Side-chain swaps in a nanobody against NADH dehydrogenase assembly factor 3

The target is NADH dehydrogenase [ubiquinone] 1 alpha subcomplex assembly factor 3 from Pleomorphomonadaceae, or possibly one domain of it.

Target sequence: MKLFGPRGRPLERREQHLPEQVPVDAYGNGGFRFGGMSHRGSILILPSGVHGWAAVTPADITADSLALVLDEAAGLDMLLVGTGNDLVPLKRDAADSLREHGVKHEAMSTGAAVRLFNVMLGERRRFAAALLAVD

Starting nanobody, numbered sequentially along the chain: QVQLVESGGGLVQAGGSLRLSCAASGSTFIILLSGWYRQAPGKQRELVAAISSSGSKEYADSVKGRFTISRDNAKNTVYLQMNSLKPGDTAVYYCNLIARVGGRVKEYWGQGTQVTVSS

Here is the predicted structure of the unmutated complex.
Amino acid sequence: MKLFGPRGRPLERREQHLPEQVPVDAYGNGGFRFGGMSHRGSILILPSGVHGWAAVTPADITADSLALVLDEAAGLDMLLVGTGNDLVPLKRDAADSLREHGVKHEAMSTGAAVRLFNVMLGERRRFAAALLAVD
Amino acid sequence: QVQLVESGGGLVQAGGSLRLSCAASGSTFIILLSGWYRQAPGKQRELVAAISSSGSKEYADSVKGRFTISRDNAKNTVYLQMNSLKPGDTAVYYCNLIARVGGRVKEYWGQGTQVTVSS
Repeated sequence: MKLFGPRGRPLERREQHLPEQVPVDAYGNGGFRFGGMSHRGSILILPSGVHGWAAVTPADITADSLALVLDEAAGLDMLLVGTGNDLVPLKRDAADSLREHGVKHEAMSTGAAVRLFNVMLGERRRFAAALLAVD
Repeated sequence: QVQLVESGGGLVQAGGSLRLSCAASGSTFIILLSGWYRQAPGKQRELVAAISSSGSKEYADSVKGRFTISRDNAKNTVYLQMNSLKPGDTAVYYCNLIARVGGRVKEYWGQGTQVTVSS
């Protein structure tokens, strides 16, 4: 049996660190702790699980760097975007791409995004998070 | 701009109760998340309780059954009822607010109120 996504292509394999969303237990020192593990660098927390994210600065938050979020857009109510130590509004291409896929987003400091995400996860809300690491 | 004013802290004997209040005032804002955090000397600030805009509540394990978070939306005030207080509850308690202000999500902290529980 063949599995196909939209347009008849084989489903694209996804890199996952965990098979589900989990709370973020700690952040800082350039990384995050969750699910009994540590990750250096930024993360995406999607319905499919927690993924490493190559974005380092707010400028790296683009339509291309959010591709995994856009792939899972149908399963999302909201994307929380932690932009580092301070809120940095998303670049136009990123914001436009999210809107075009029906994904609402909220940019804020990474700390605020972690706090909001953890509460929303406890409520079983369909939120994702894109979190830049902070020191 | 939003300002947070905590009140209700103080000195109480073990087994006693206190009610903390945190009133938010300022520019037009929409509250997304309200909460109470505490920090004892030499320790990291930790979550005590949080309440979302939908009314869902979260508590630290150490306070479940003893503390209750609630809010009054008309007054933009969040409360923490603290019963059966223990010396280990001694800390500075901070109100935290995550709110939309002027189309942006911002985080605010109160200045803190001291709670001291004596044996």

Every structure and every statement about binding here comes from computation, and none from measurement.

1. When L32E, S54T and N96D are applied, predicted binding weakens sharply. In the starting binder, L32 of CDR1 rests against target L116, S54 of CDR2 hydrogen-bonds to target E123, and N96 of CDR3 grazes target R115. The variant cannot be placed reliably, so its contacts are unknown. A carboxylate may be poorly suited to the hydrophobic surface of L116, but no swap can be singled out.

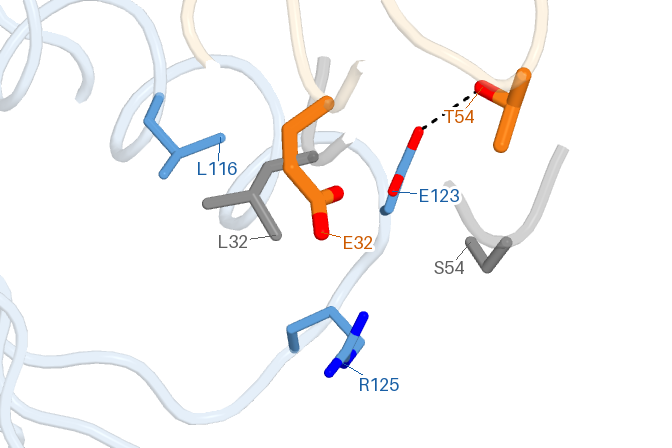
L32E and S54T near target L116, E123 and R125, with old side chains in gray, new ones in orange and target residues in blue. Only one of the repeated predictions is pictured each time, with dashes for its possible hydrogen bonds; a bond that most other predictions lack is treated as absent in the text.

2. Should S52R, I98R and E107T be adopted, the target is expected to be held far more weakly. Binder S52 hydrogen-bonds to target E123, I98 covers target A112 and L116, and E107 touches target A112 while forming a salt bridge with target R115. No dependable complex emerges. Losing that bridge while putting a positive charge on a hydrophobic patch near R115 is a plausible cause.

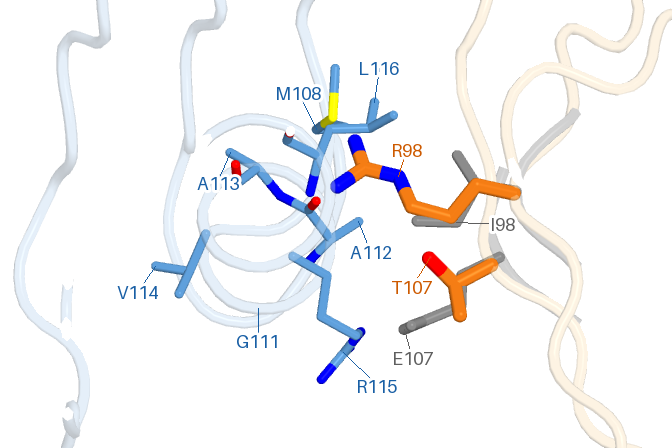
I98R and E107T near target A112, R115 and L116, with the variant laid onto the earlier design's pose.

3. It would seem that S54Q, R100H and V105L leave predicted affinity much lower. Besides altering the serine that bonds to target E123, they replace two CDR3 residues: R100, which pairs with target E106, and V105, which lies against target M108. Histidine is shorter than arginine and mostly uncharged, so it probably cannot keep the salt bridge. With the variant's position uncertain, this remains conjecture.

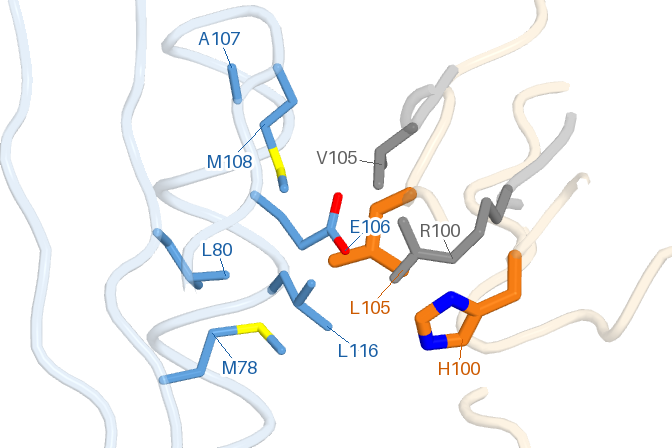
V105L and R100H near target E106, A107 and M108.

4. When S54G is applied, modelled binding strengthens. The binder's serine gives up its hydrogen bond to target E123, and the glycine only brushes that residue. The contacts therefore do not explain the gain, although glycine may let the CDR2 turn take a more comfortable shape. This variant becomes the running best.

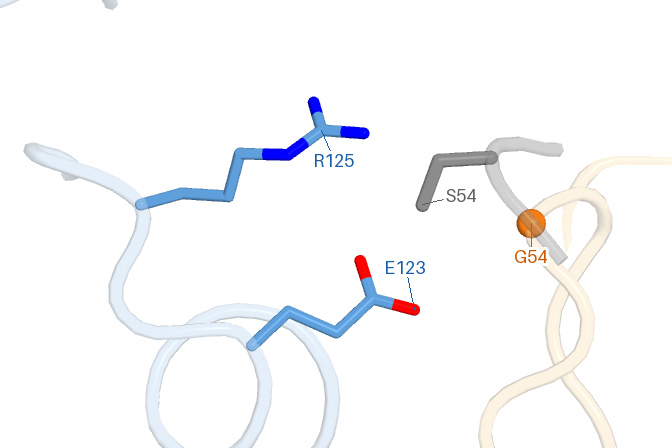
S54G beside target E123 and R125.

5. Should L32Y be adopted, the target is predicted to be held much more weakly. Binder L32 only skims target L116 in the running best, whereas tyrosine presses against it and hydrogen-bonds to target E106. However, the binder shifts. Its framework Y37 gains a hydrogen bond to target R115, but its L33, R104 and E107 lose their contacts with target L116, L87 and A112, respectively. In this setting, the ring seems to fit only at its neighbours' expense, and the swap is dropped.

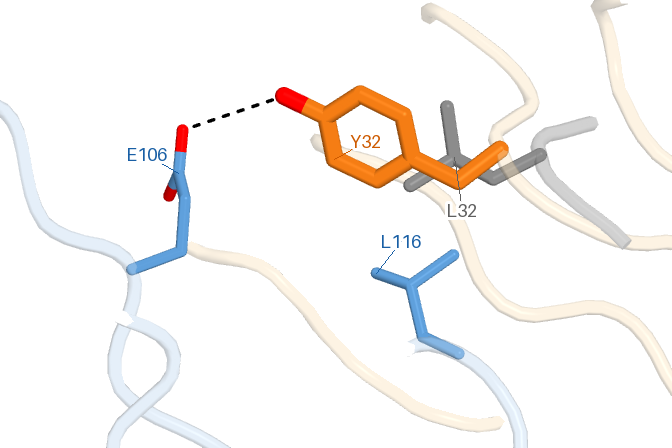
L32Y beside target E106 and L116.

6. It would seem that L33K, S52D and E107L leave computed affinity far lower. Binder L33 of CDR1 lies across R115, L116 and V119 of the target helix, so a lysine here would bring charge to a largely hydrophobic surface beside an arginine. Aspartate at 52 would face the like-charged target E123, and leucine at 107 cannot form the salt bridge to R115. Any of these could matter, but the variant yields no trustworthy arrangement to inspect.

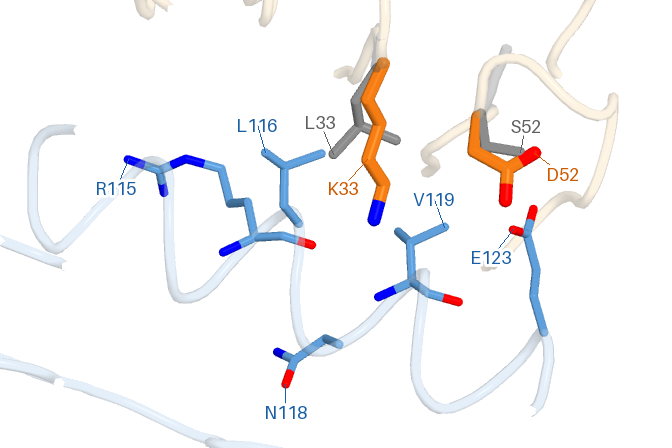
L33K and S52D near target R115, L116, V119 and E123, with the variant laid onto the earlier design's pose.

7. When L33I is applied, the predicted hold on the target weakens greatly. Isoleucine meets the same target residues as leucine: R115, L116 and V119. Elsewhere, binder Y37 gains a hydrogen bond to R115 and binder E107 leaves target A112. These small changes hardly account for the loss. Perhaps a side chain that branches so close to the backbone fits badly against the helix.

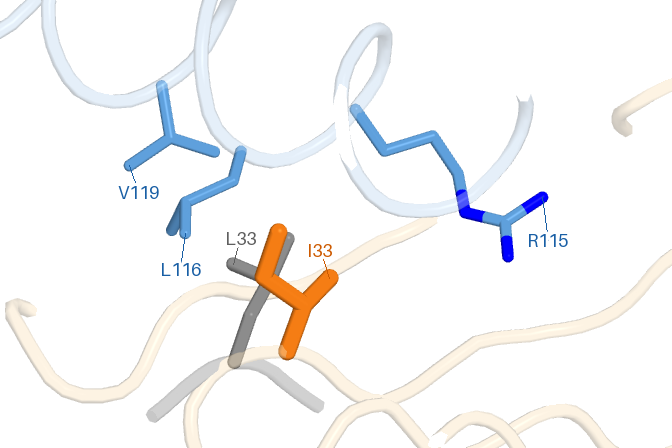
L33I against target R115, L116 and V119.

8. Should S56G be adopted, the target is expected to be held more tightly. Binder S56 in CDR2 touches and hydrogen-bonds to target E123, while the glycine makes only glancing contact with V119, G122 and E123. Binder S52 now settles against V119, and the backbone of G54 hydrogen-bonds to E123. Removing the side chain appears to let the loop sit closer, outweighing the loss of contact between binder Y37 and target R115, and between binder E107 and target A112. The running best now carries S54G and S56G.

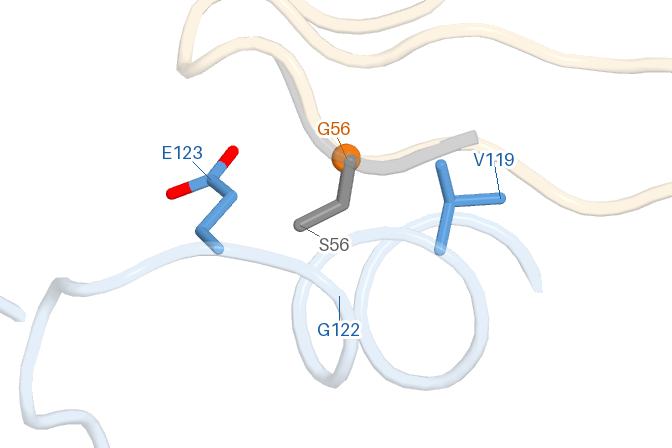
S56G near target V119, G122 and E123, with the old binder laid onto the new pose.

9. It would seem that V105K leaves predicted affinity much lower. The binder's valine makes a hydrophobic contact with target M108, and with lysine in its place no credible complex is found. Since this swap is made alone, it suggests that the site suits a compact nonpolar group better than a long charged one, even with the acidic target E106 nearby.

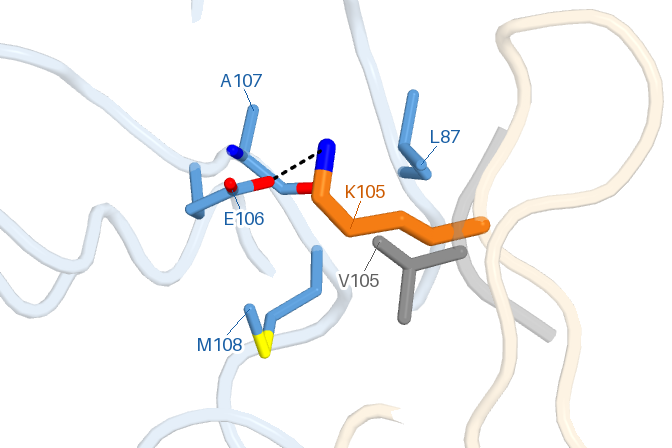
V105K near target L87, E106 and M108.

10. When G54P is applied, computed binding weakens markedly. Proline has no backbone NH to donate, and the hydrogen bond from binder G54 to target E123 gives way to faint contact with E123 and R125. Binder S52 also leaves target V119, although Y37 regains target R115. The rigid ring probably prevents the close approach that glycine allows.

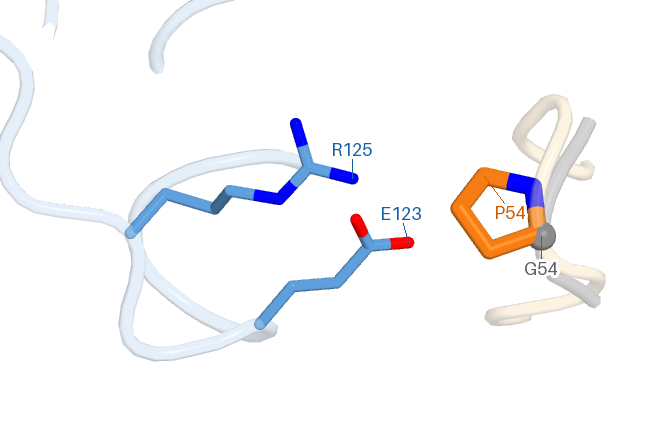
G54P near target E123 and R125, with the old binder laid onto the new pose.

11. Should G55V be adopted, the target is predicted to be held far more weakly. Both glycine and valine merely graze target E123, but the surrounding loop changes. The backbone hydrogen bond to E123 passes from binder G54 to G56, and S52 loses target V119. Binder Y37 gains contact and a hydrogen bond with target R115, without making up the difference. Position 55 likely matters for the shape of the turn, which a branched residue may strain.

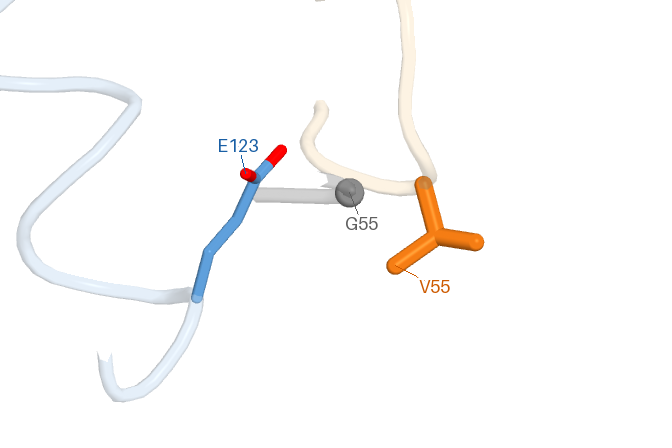
G55V beside target E123.

12. It would seem that E107Y leaves modelled affinity far lower. Binder E107 forms the salt bridge with target R115, which neutral, bulky tyrosine cannot reproduce, and the variant has no reliable position on the target. This isolated swap points to a need for negative charge here, in keeping with the earlier combinations that contained threonine or leucine at 107.

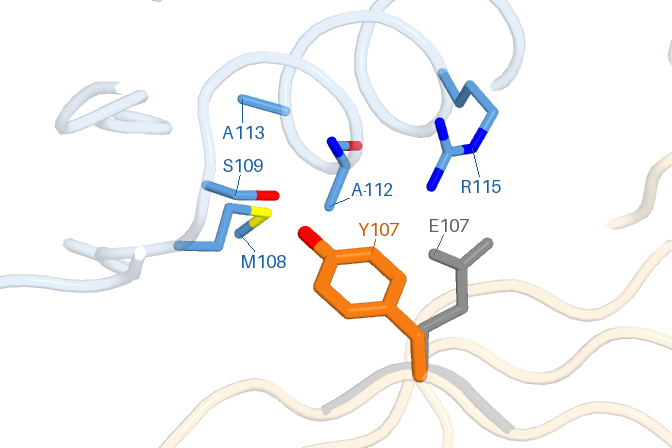
E107Y near target M108, A112 and R115, with the variant laid onto the earlier design's pose.

13. When S52H, G54M and I98P are applied, predicted binding weakens severely. Binder S52 touches target V119 and bonds to E123, the G54 backbone also bonds to E123, and I98 rests on target A112. The variant's placement is too uncertain to read. Larger side chains may crowd CDR2, and proline may distort CDR3, but their effects cannot be separated.

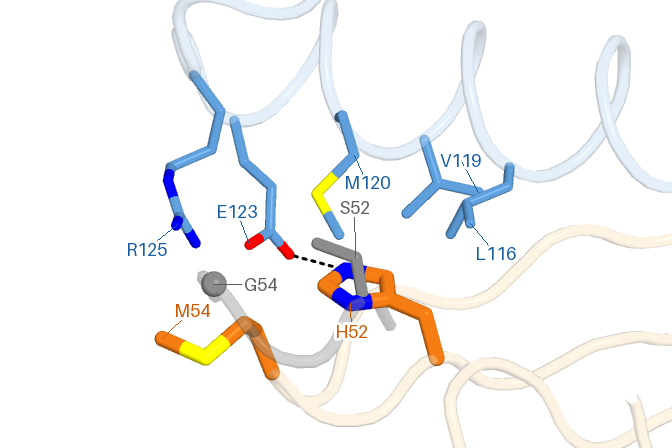
S52H and G54M near target V119, M120 and E123.

14. Should I30T, L32Y and L33A be adopted, the target is expected to be held more tightly. Neither residue at binder position 30 has a lasting target contact. Y32 keeps the leucine's contact with target L116, and also lies against and hydrogen-bonds to target E106. A33 gives up the broad contact of L33 with the helix, only brushing target L116 and V119. Meanwhile, binder Y37 meets target R115, A50 meets V119, and E58 meets N118. Since L32Y alone is strongly unfavorable in the predictions, the smaller alanine may make room for the ring and let the helix approach. I30T and the intervening S56G could also contribute. All three swaps enter the running best.

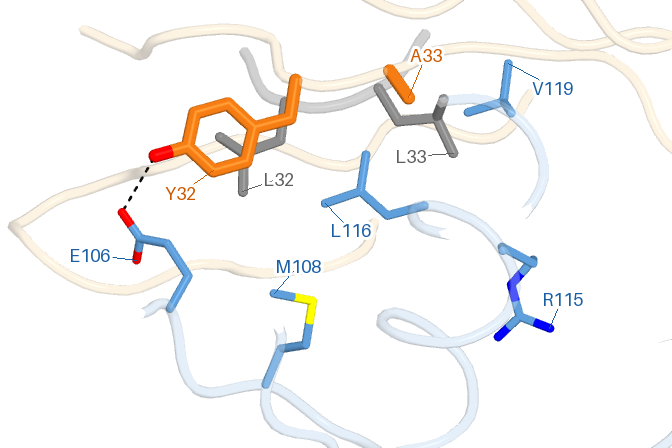
L32Y and L33A near target E106, R115, L116 and V119.

15. It would seem that I98M leaves predicted affinity lower. Methionine in this CDR3 position touches target A112, R115 and L116, just as isoleucine does, so the contacts offer no explanation. The stiffer, branched isoleucine may fill the space better, and it is retained.

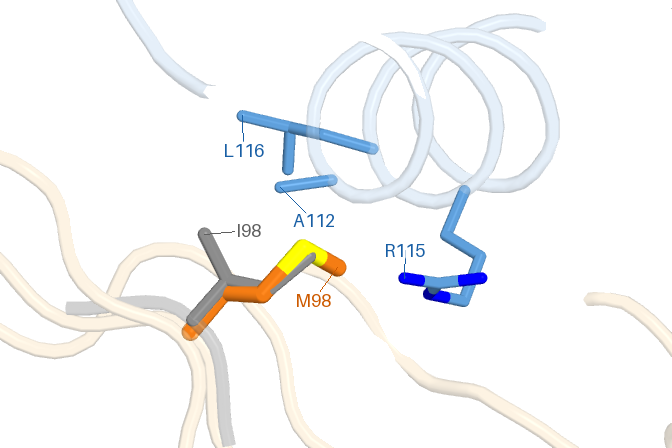
I98M against target A112, R115 and L116.

16. When I51F, G54A and G55N are applied, modelled binding weakens substantially. The binder shifts, and its position 51 trades a light touch on target V119 for one on R115. G54 had a backbone hydrogen bond to target E123 and G55 grazed it, but neither replacement keeps a stable contact. Binder A50, S52 and E58 all lose V119. CDR2 seems to pull away from the helix, though the responsible swap is unknown.

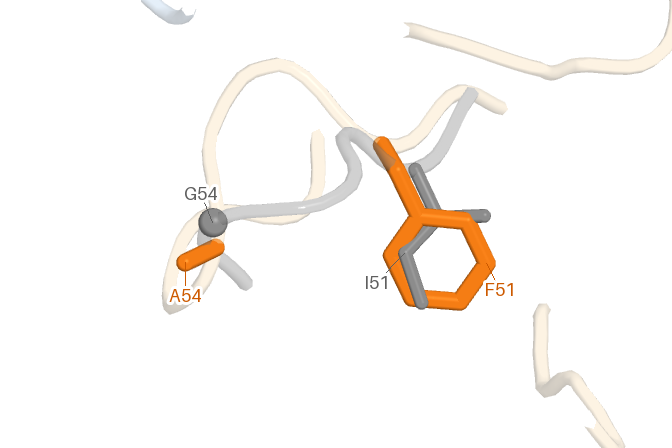
G54A and I51F, with the old binder laid onto the new pose and no target residue close enough to be drawn.

The best design overall is variant 14, which carries I30T, L32Y, L33A, S54G and S56G. It is predicted to bind far better than the starting nanobody, and its interface is modelled with confidence.

Final sequence: QVQLVESGGGLVQAGGSLRLSCAASGSTFTIYASGWYRQAPGKQRELVAAISSGGGKEYADSVKGRFTISRDNAKNTVYLQMNSLKPGDTAVYYCNLIARVGGRVKEYWGQGTQVTVSS

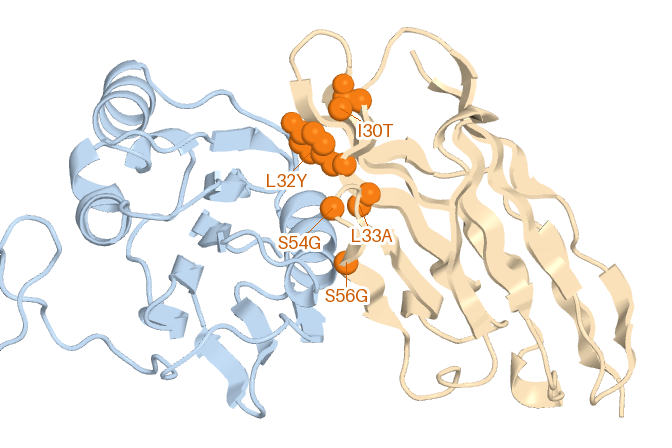
The whole final complex, with the target in pale blue, the binder in pale orange and the side chains that differ from the start as orange spheres.

The predictions favor a binder that covers the target helix from A112 to V119 with nonpolar contacts and meets the charged residues around it. Binder I98, preferred over methionine, lies across target A112, R115 and L116, while compact, hydrophobic V105 covers target M108 and E106. Target R115 is best served by an acidic partner at binder 107, with the aromatic Y37 and W109 alongside. Target E106 takes a salt bridge from binder R100 and a hydrogen bond from Y32, a tyrosine favored only in the design that also has A33, T30 and G56.

Near target V119 and E123, the predictions favor a small, flexible CDR2. Binder A50, S52 and E58 surround V119, S52 and the G54 backbone bond to E123, and glycine is preferred at 54, 55 and 56. They disfavor proline at 54, valine at 55, isoleucine at 33, lysine at 105 and loss of the acid at 107. An added hydrogen bond is no guarantee of better predicted binding, and removing a side chain can help where it seems to let the rest of the binder fit more closely.